# Side-chain replacements in a nanobody against Psychrosphaera thioredoxin

Target, thioredoxin from Psychrosphaera: MKNKTLIALLLSIMATGCNAKSSEFYVGEITGPTILKEFKSFAKHKDDISYSTADLAPLRAVATPVEVKVFFGEWCHDSVREVPRLISLFEQVNNQNIKPTFYALDTAKSDPKDEAIKHSIRKTPTVIVYKDGTELGRFLEFPKTDWANDIAQLIKSAGD

Starting nanobody, numbered sequentially: QVQLVESGGGSVQAGGSLRLSCAASGTTSSIYAMGWFRQAPGKEREGVAALLTDGGTTYYADSVKGRFTVSLDNAKNTVYLQMNSLKPEDTALYYCAANSLTFVFYPDPNAYDYWGQGTQVTVSA

Modelled complex:
């Protein structure tokens, strides 16, 4: 038993992508506040971006259900940078019609419940925006310009 | 470089059906999403339907849900739009589009970097 576990750990270290380390990483559903509390490398990026009132206003005015699913890796440098910026955005928007969710993946960009496969996740972070249950679009690794304007533009381009 | 060629447009009476095809050629392995847009005279180009080329996700505009179906044949690098229960307001020039960018906004034409020349669909009352 111990020898098989040791061999698997060695192979895991040699095969990891995105510069992941050998430590065990979180996998599954997790909240924004918990990410910032438990993942210290994420927390330092929370205040990287200052969102103006003009940038926040379109998202604050959203009157229909919008879901934003964020698939990320605790081990992924792009996730460490971008996920805290998303958490900060949604805290400042503070609109109950917009429901962000966060889902952590293992170093193979997979999970035991196959949520990554079900959502066609190829890169981390992946940010998927839904309106009334319909996927409107997604971002791979980073925003086009910034999260506030890009998410607002995506919701607007789908019409009302 | 990607080239997109649409076909299957034409004239039909309301309630009829048409099937549009879009054949992609060139460096098609770089394509992440494909979709259909339409532009009626005097209106802006609007998204109709789209899909991810590696499966899983489809998008439909509210005006076409339940009537239109988008599909992909990966072996032929061809995306299809099956249009059923056609209405006069579906009359437009229909464009195929493809996206190799790091973001996909299914209804936003600015999120697509390759375009076909379009095929006309005309639905008479």
């Amino acid at each position: 038993m111990k020898n098989k576990t040791l061999i698997a750990l060695l192979l895991s270290i040699m095969a990891t992508g995105c510069n992941a380390k050998s430590s065990e990483f979180y996998v599954g559903e997790i909240t924004g506040p918990t990410i910032l509390k438990e993942f210290k490398s994420f927390a330092k990026h929370k205040d990287d971006i200052s969102y103006s009132t003009a940038d926040l206003a379109p998202l604050r005015a959203v009157a229909t259900p919008v879901e934003v699913k964020v698939f990320f890796g605790e081990w992924c440098h792009d996730s460490v940078r971008e996920v805290p910026r998303l958490i900060s955005l949604f805290e400042q928007v503070n609109n109950q019609n917009i429901k962000p969710t966060f889902y952590a993946l293992d170093t193979a960009k997979s999970d035991p419940k196959d949520e990554a496969i079900k959502h066609s996740i190829r890169k981390t972070p992946t940010v998927i925006v839904y309106k009334d249950g319909t996927e409107l679009g997604r971002f791979l690794e980073f925003p086009k310009t910034d999260w506030a304007n890009d998410i607002a533009q995506l919701i607007k381009s789908a019409g009302d | 470089q990607v080239q997109l060629v649409e076909s299957g447009g034409g004239s039909v009476q309301a309630g009829g059906s048409l099937r549009l095809s879009c054949a992609a050629s060139g460096t098609t392995s770089s394509i992440y999403a494909m979709g259909w847009f339409r532009q009626a005279p005097g209106k802006e180009r609007e998204g109709v339907a789209a899909l991810l080329t590696d499966g899983g996700t489809t998008y439909y505009a509210d005006s076409v849900k339940g009537r239109f179906t988008v599909s992909l044949d990966n072996a032929k690098n061809t995306v299809y739009l099956q249009m059923n229960s056609l209405k006069p307001e579906d009359t437009a020039l229909y464009y195929c589009a493809a996206n190799s960018l790091t973001f996909v906004f299914y209804p936003d034409p600015n999120a697509y970097d390759y375009w076909g020349q379009g095929t006309q669909v005309t639905v008479s009352a």

All structures and binding effects described here came from computer modelling and are not laboratory findings.

## CDR2 and the aromatic residues of CDR3

In the p.Leu52Asn + p.Phe103Tyr variant, predicted recognition of the target was far poorer than in the parent, the starting nanobody. Leu52 in CDR2 had rested against the target's Arg138, and Phe103 in CDR3 against its Phe139 and Lys144. Both replacements added polarity, but no reliable complex emerged to show which mattered.

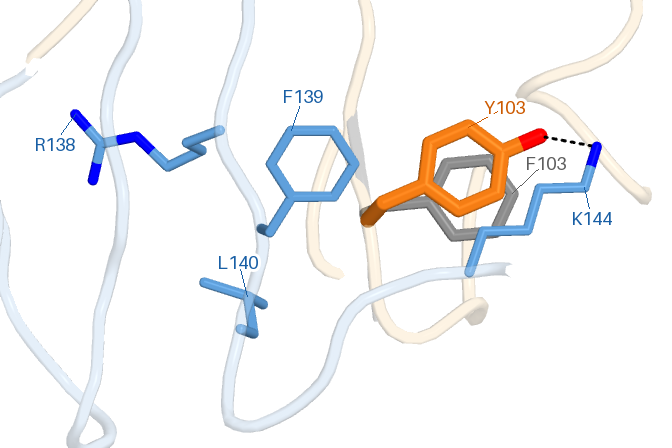
Binder p.Phe103Tyr (old side chain gray, new orange) beside target Arg138, Phe139, Leu140 and Lys144 (blue). Only one of the repeated predictions is pictured each time, with dashes for its possible hydrogen bonds; the discussion ignores those that don't recur across predictions.

The p.Thr57Val + p.Phe103Trp variant was set against the parent, and its predicted binding was superior. Val57 in CDR2 gave up threonine's hydrogen bond to the target's Glu135, while Trp103 kept the packing on target Phe139 and Lys144. The broader ring may have covered them better, although neither replacement was tested alone. This became the parent.

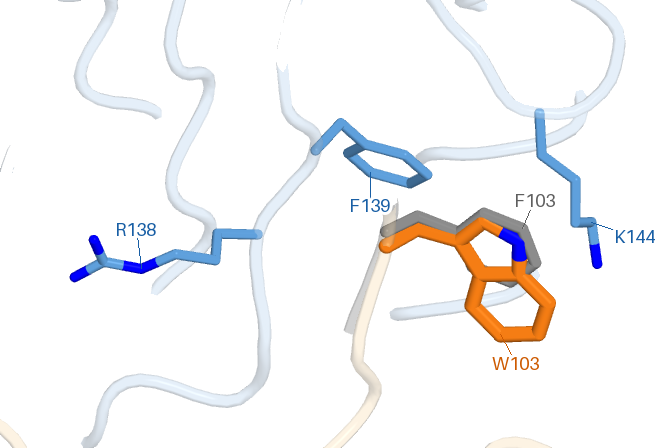
Binder p.Phe103Trp with target Arg138, Phe139 and Lys144.

For p.Leu52Tyr, the computed verdict was a large loss. A bulkier, more rigid side chain replaced the leucine lying on the target's Arg138, and no dependable pose remained to explain the result.

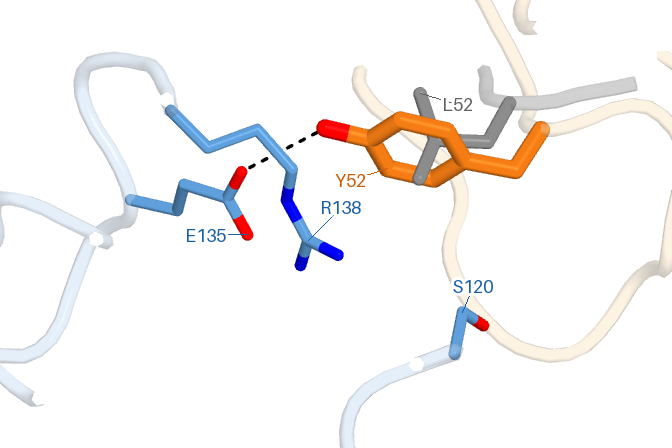
Binder p.Leu52Tyr with target Ser120, Glu135 and Arg138.

When p.Asp54Met + p.Tyr106His was introduced, the modelled complex was much weaker. Met54 in CDR2 still lay against the target's Arg122 but could not form aspartate's salt bridge. In CDR3, Tyr106 had covered target residues Glu135 to Gly137, hydrogen-bonding to Glu135 and pairing backbones with Leu136, whereas His106 made no lasting contact. Either loss could have been costly.

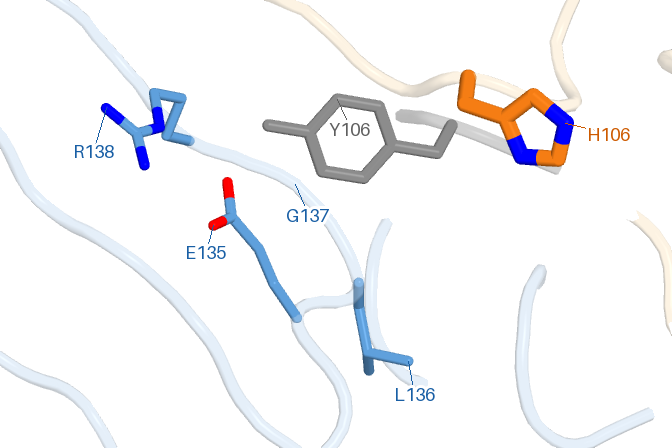
Binder p.Tyr106His with target Glu135, Leu136, Gly137 and Arg138.

## The target strand around Arg138

What p.Val104Ile did to predicted binding was strengthen it. This CDR3 position kept its backbone hydrogen bond to the target's Arg138, so the contacts offered no clear explanation. Isoleucine shares valine's preference for an extended backbone, and its extra carbon may have improved the fit. It was carried forward.

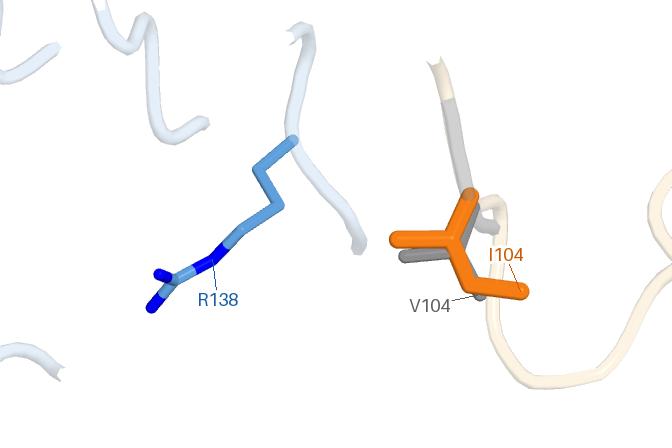
Binder p.Val104Ile with target Arg138.

After p.Tyr32Asn + p.Leu52Tyr, the binder showed a large loss in predicted affinity. Tyr32 in CDR1 had touched the target's Arg122, Arg138 and Leu140, but the smaller asparagine reached only Leu140. Tyr52 formed hydrogen bonds to target Glu135 and Arg138, while the binder's Tyr106 lost its backbone bond to target Leu136.

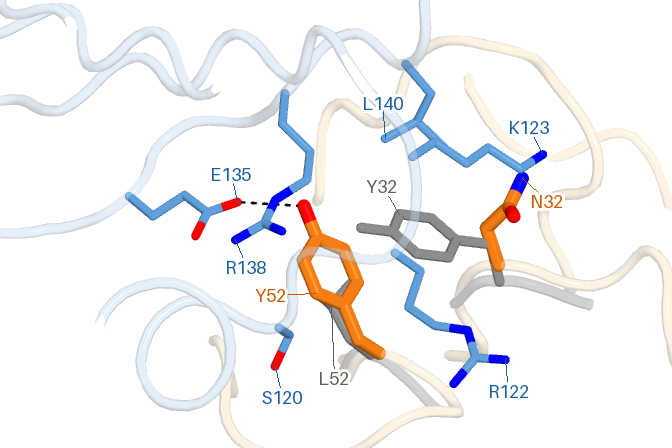
Binder p.Tyr32Asn + p.Leu52Tyr with target Ser120, Arg122, Lys123, Glu135, Arg138 and Leu140.

In the p.Leu52Tyr variant of the Ile104 parent, predicted recognition was far poorer. Tyr52 again hydrogen-bonded to the target's Glu135 and Arg138. The binder's Tyr106 let go of target Leu136, and its Phe105 shifted from target Phe139 to Leu136. This suggested that the new bonds came at the price of displacing CDR3.

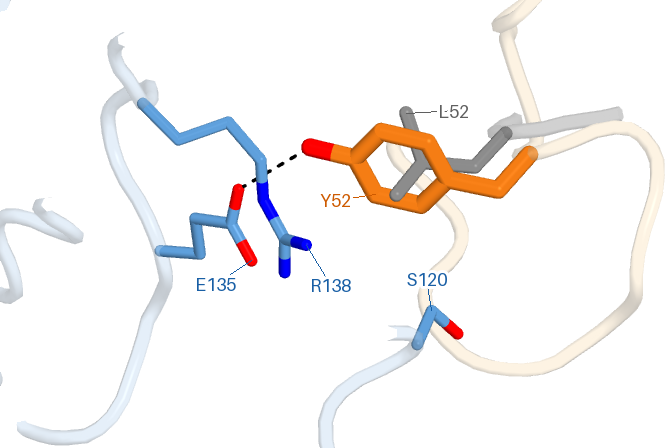
Binder p.Leu52Tyr with target Ser120, Glu135 and Arg138.

The p.Tyr32Asn + p.Leu52Tyr + p.Thr102Ser variant was compared with the parent, and its computed binding was markedly inferior. Asn32 hydrogen-bonded to the target's Arg122 and Lys123. Ser102 in CDR3 retained the backbone bond to target Leu140 and touched Phe142. However, Tyr52 made the same polar contacts as before, and Phe105 and Tyr106 slipped in the same way.

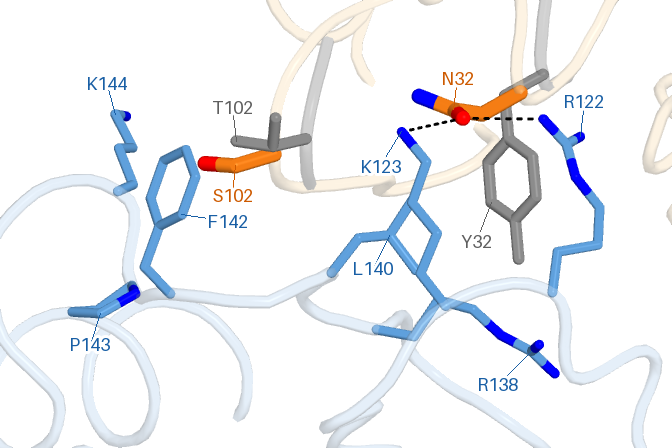
Binder p.Tyr32Asn + p.Thr102Ser with target Arg122, Lys123, Arg138, Leu140 and Phe142 to Lys144.

For p.Leu52Tyr + p.Thr102Ser, the predicted verdict was a heavy loss. No trustworthy pose showed what became of the contacts with the target's Arg138 and Leu140. Tyr52 alone had already been costly in this parent, so the result said little about serine.

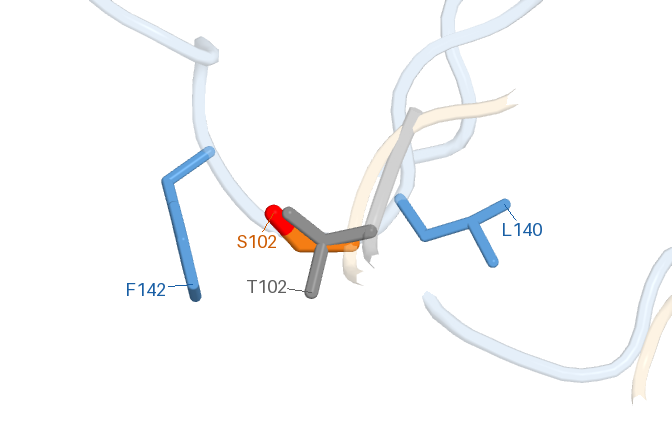
Binder p.Thr102Ser with target Leu140 and Phe142.

## CDR2 near the target's Ser120 and Arg122

When p.Asp54Ala was introduced, the complex was predicted to be much weaker, and no convincing pose was found. Asp54 only grazed the target's Ser120 and Arg122 in this parent, so its contacts did not explain so large an effect. Its salt bridge in earlier models suggested that a negative charge near Arg122 mattered.

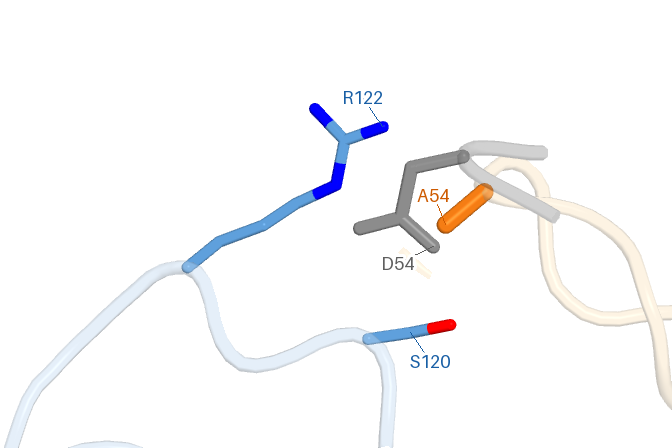
Binder p.Asp54Ala with target Ser120 and Arg122.

What p.Tyr32Lys + p.Val57Pro did to modelled binding was weaken it severely. Lysine put a positive charge where tyrosine had met the target's Arg122 and Arg138. Proline constrained the backbone where valine had touched target Glu135. Repulsion and loop distortion were both plausible, but there was no reliable pose to examine.

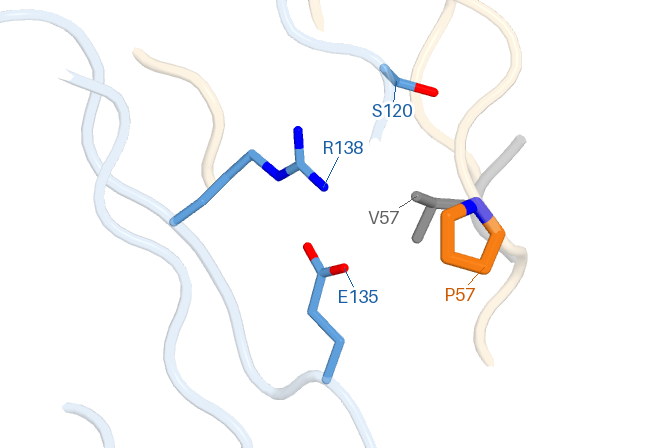
Binder p.Val57Pro, laid onto the parent's pose, with target Ser120, Glu135 and Arg138.

After p.Gly55Leu + p.Tyr106Ser, predicted affinity fell far below the parent's, with no credible pose. Gly55 in CDR2 had made a backbone hydrogen bond to the target's Ser120, perhaps using a conformation that leucine tolerates poorly. Serine kept a hydroxyl at 106 but lacked the ring that had covered target Glu135 to Gly137.

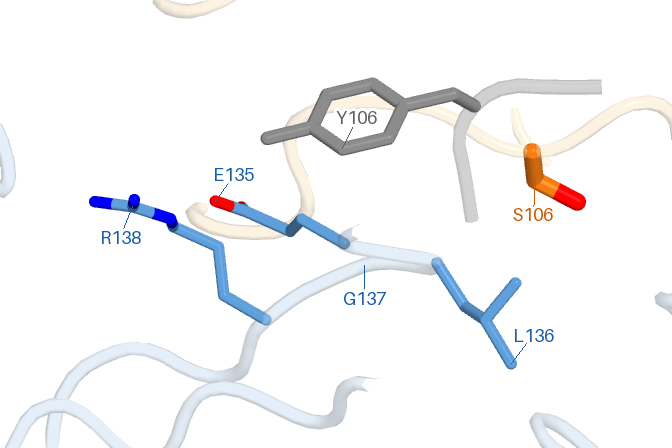
Binder p.Tyr106Ser, laid onto the parent's pose, with target Glu135, Leu136, Gly137 and Arg138.

## CDR3 and its neighbouring loops

In the p.Tyr32Asn + p.Thr102Ser variant, predicted recognition was improved, and this became the parent. Asn32 gave up tyrosine's contacts with the target's arginines and merely brushed Leu140. Ser102 kept the backbone bond to target Leu140 and added packing on Phe142, which may have helped, though the credit could not be divided. The same pair had fared badly alongside Tyr52, implicating that tyrosine in the earlier loss.

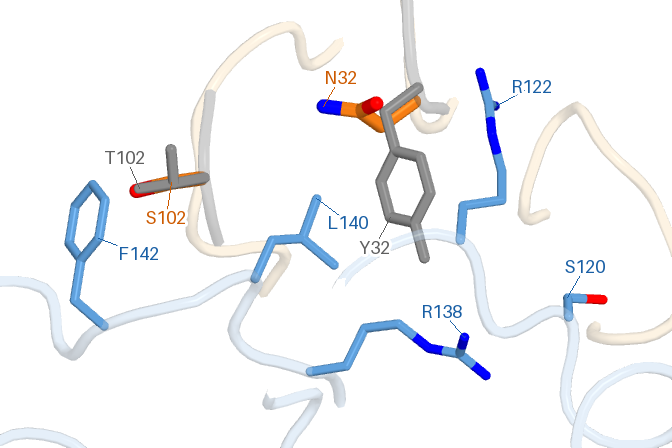
Binder p.Tyr32Asn + p.Thr102Ser with target Ser120, Arg122, Arg138, Leu140 and Phe142.

The p.Phe105Gly + p.Tyr106Arg variant was set against the parent, and its predicted binding was far inferior, with no dependable pose. Glycine removed the ring that had nestled among the target's Phe139, Gln153 and Leu154. Arginine might have paired with target Glu135, but it was probably a poor substitute for tyrosine's flat surface.

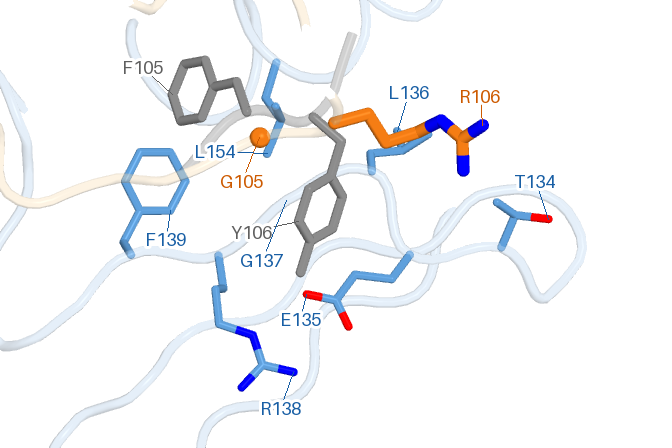
Binder p.Phe105Gly + p.Tyr106Arg with target Thr134 to Phe139 and Leu154.

For p.Thr28Ile + p.Leu52Tyr + p.Pro107Gly, the computed verdict was a gain, and all three were carried forward. Position 28 in CDR1 made no steady contact before or after, and Gly107 in CDR3 lost proline's packing on the target's Ser157 and Ala158. Tyr52 now lay against target Ser120 and Arg138 without its earlier hydrogen bonds, and the binder's Tyr106 stayed paired with target Leu136. A more flexible CDR3 may have accommodated the tyrosine, but glycine's role was not separated from isoleucine's.

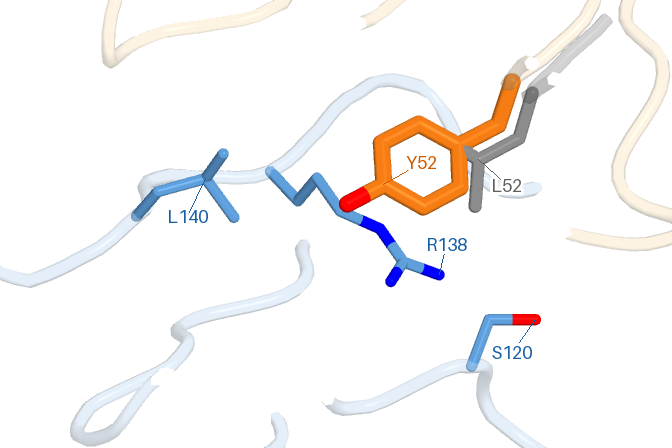
Binder p.Leu52Tyr with target Ser120, Arg138 and Leu140.

When p.Tyr52Asn + p.Asp54Phe + p.Phe105Tyr was introduced, the modelled complex was much weaker. Asn52 scarcely reached the target's Arg138, and Phe54 exchanged the salt bridge to target Arg122 for packing. Tyr105 retained phenylalanine's contacts and added a hydrogen bond to the backbone of target Asp150. The CDR2 losses seemed the likelier cause, although no replacement was isolated.

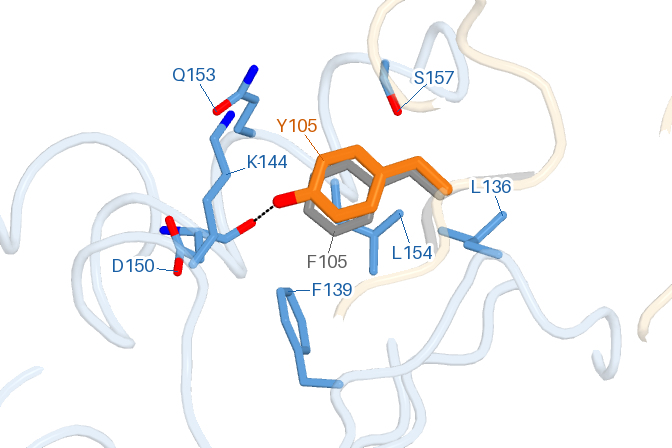
Binder p.Phe105Tyr with target Phe139, Asp150, Gln153 and Leu154 among its neighbours.

## The interface as a whole

The best design was the p.Thr28Ile + p.Leu52Tyr + p.Pro107Gly variant, which also inherited Asn32, Val57, Ser102, Trp103 and Ile104. It had a confidently modelled interface and was predicted to bind far better than the starting nanobody.

Its sequence: QVQLVESGGGSVQAGGSLRLSCAASGTISSINAMGWFRQAPGKEREGVAALYTDGGVTYYADSVKGRFTVSLDNAKNTVYLQMNSLKPEDTALYYCAANSLSWIFYGDPNAYDYWGQGTQVTVSA

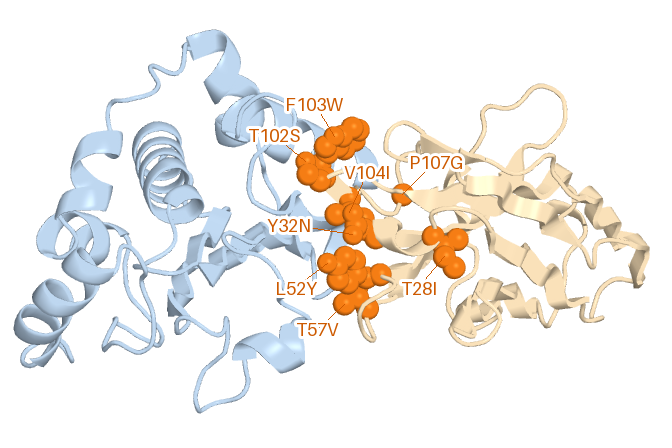
The final complex, with the target pale blue, the binder pale orange and side chains that differ from the start as orange spheres.

The predictions favored a CDR3 lying along the target's strand, with backbone bonds from binder positions 102, 104 and 106 to target Leu140, Arg138 and Leu136. The preferred side chains were small at 102, branched and hydrophobic at 104, and aromatic at 103, 105 and 106. Trp103 covered target Phe139 and Lys144, Phe105 sat between strand and helix, and Tyr106 hydrogen-bonded to target Glu135.

In CDR2, the models favored aspartate at 54 facing the target's Arg122, and a sizeable side chain at 52 against its Arg138. Leucine served at 52, whereas tyrosine appeared in an improved design only alongside Ile28 and Gly107.

The predictions argued against removing the charge at 54 and, on the evidence of combined replacements, against asparagine at 52 or giving up Tyr106. They also disfavored new side-chain hydrogen bonds gained at the expense of CDR3's backbone pairing with the target.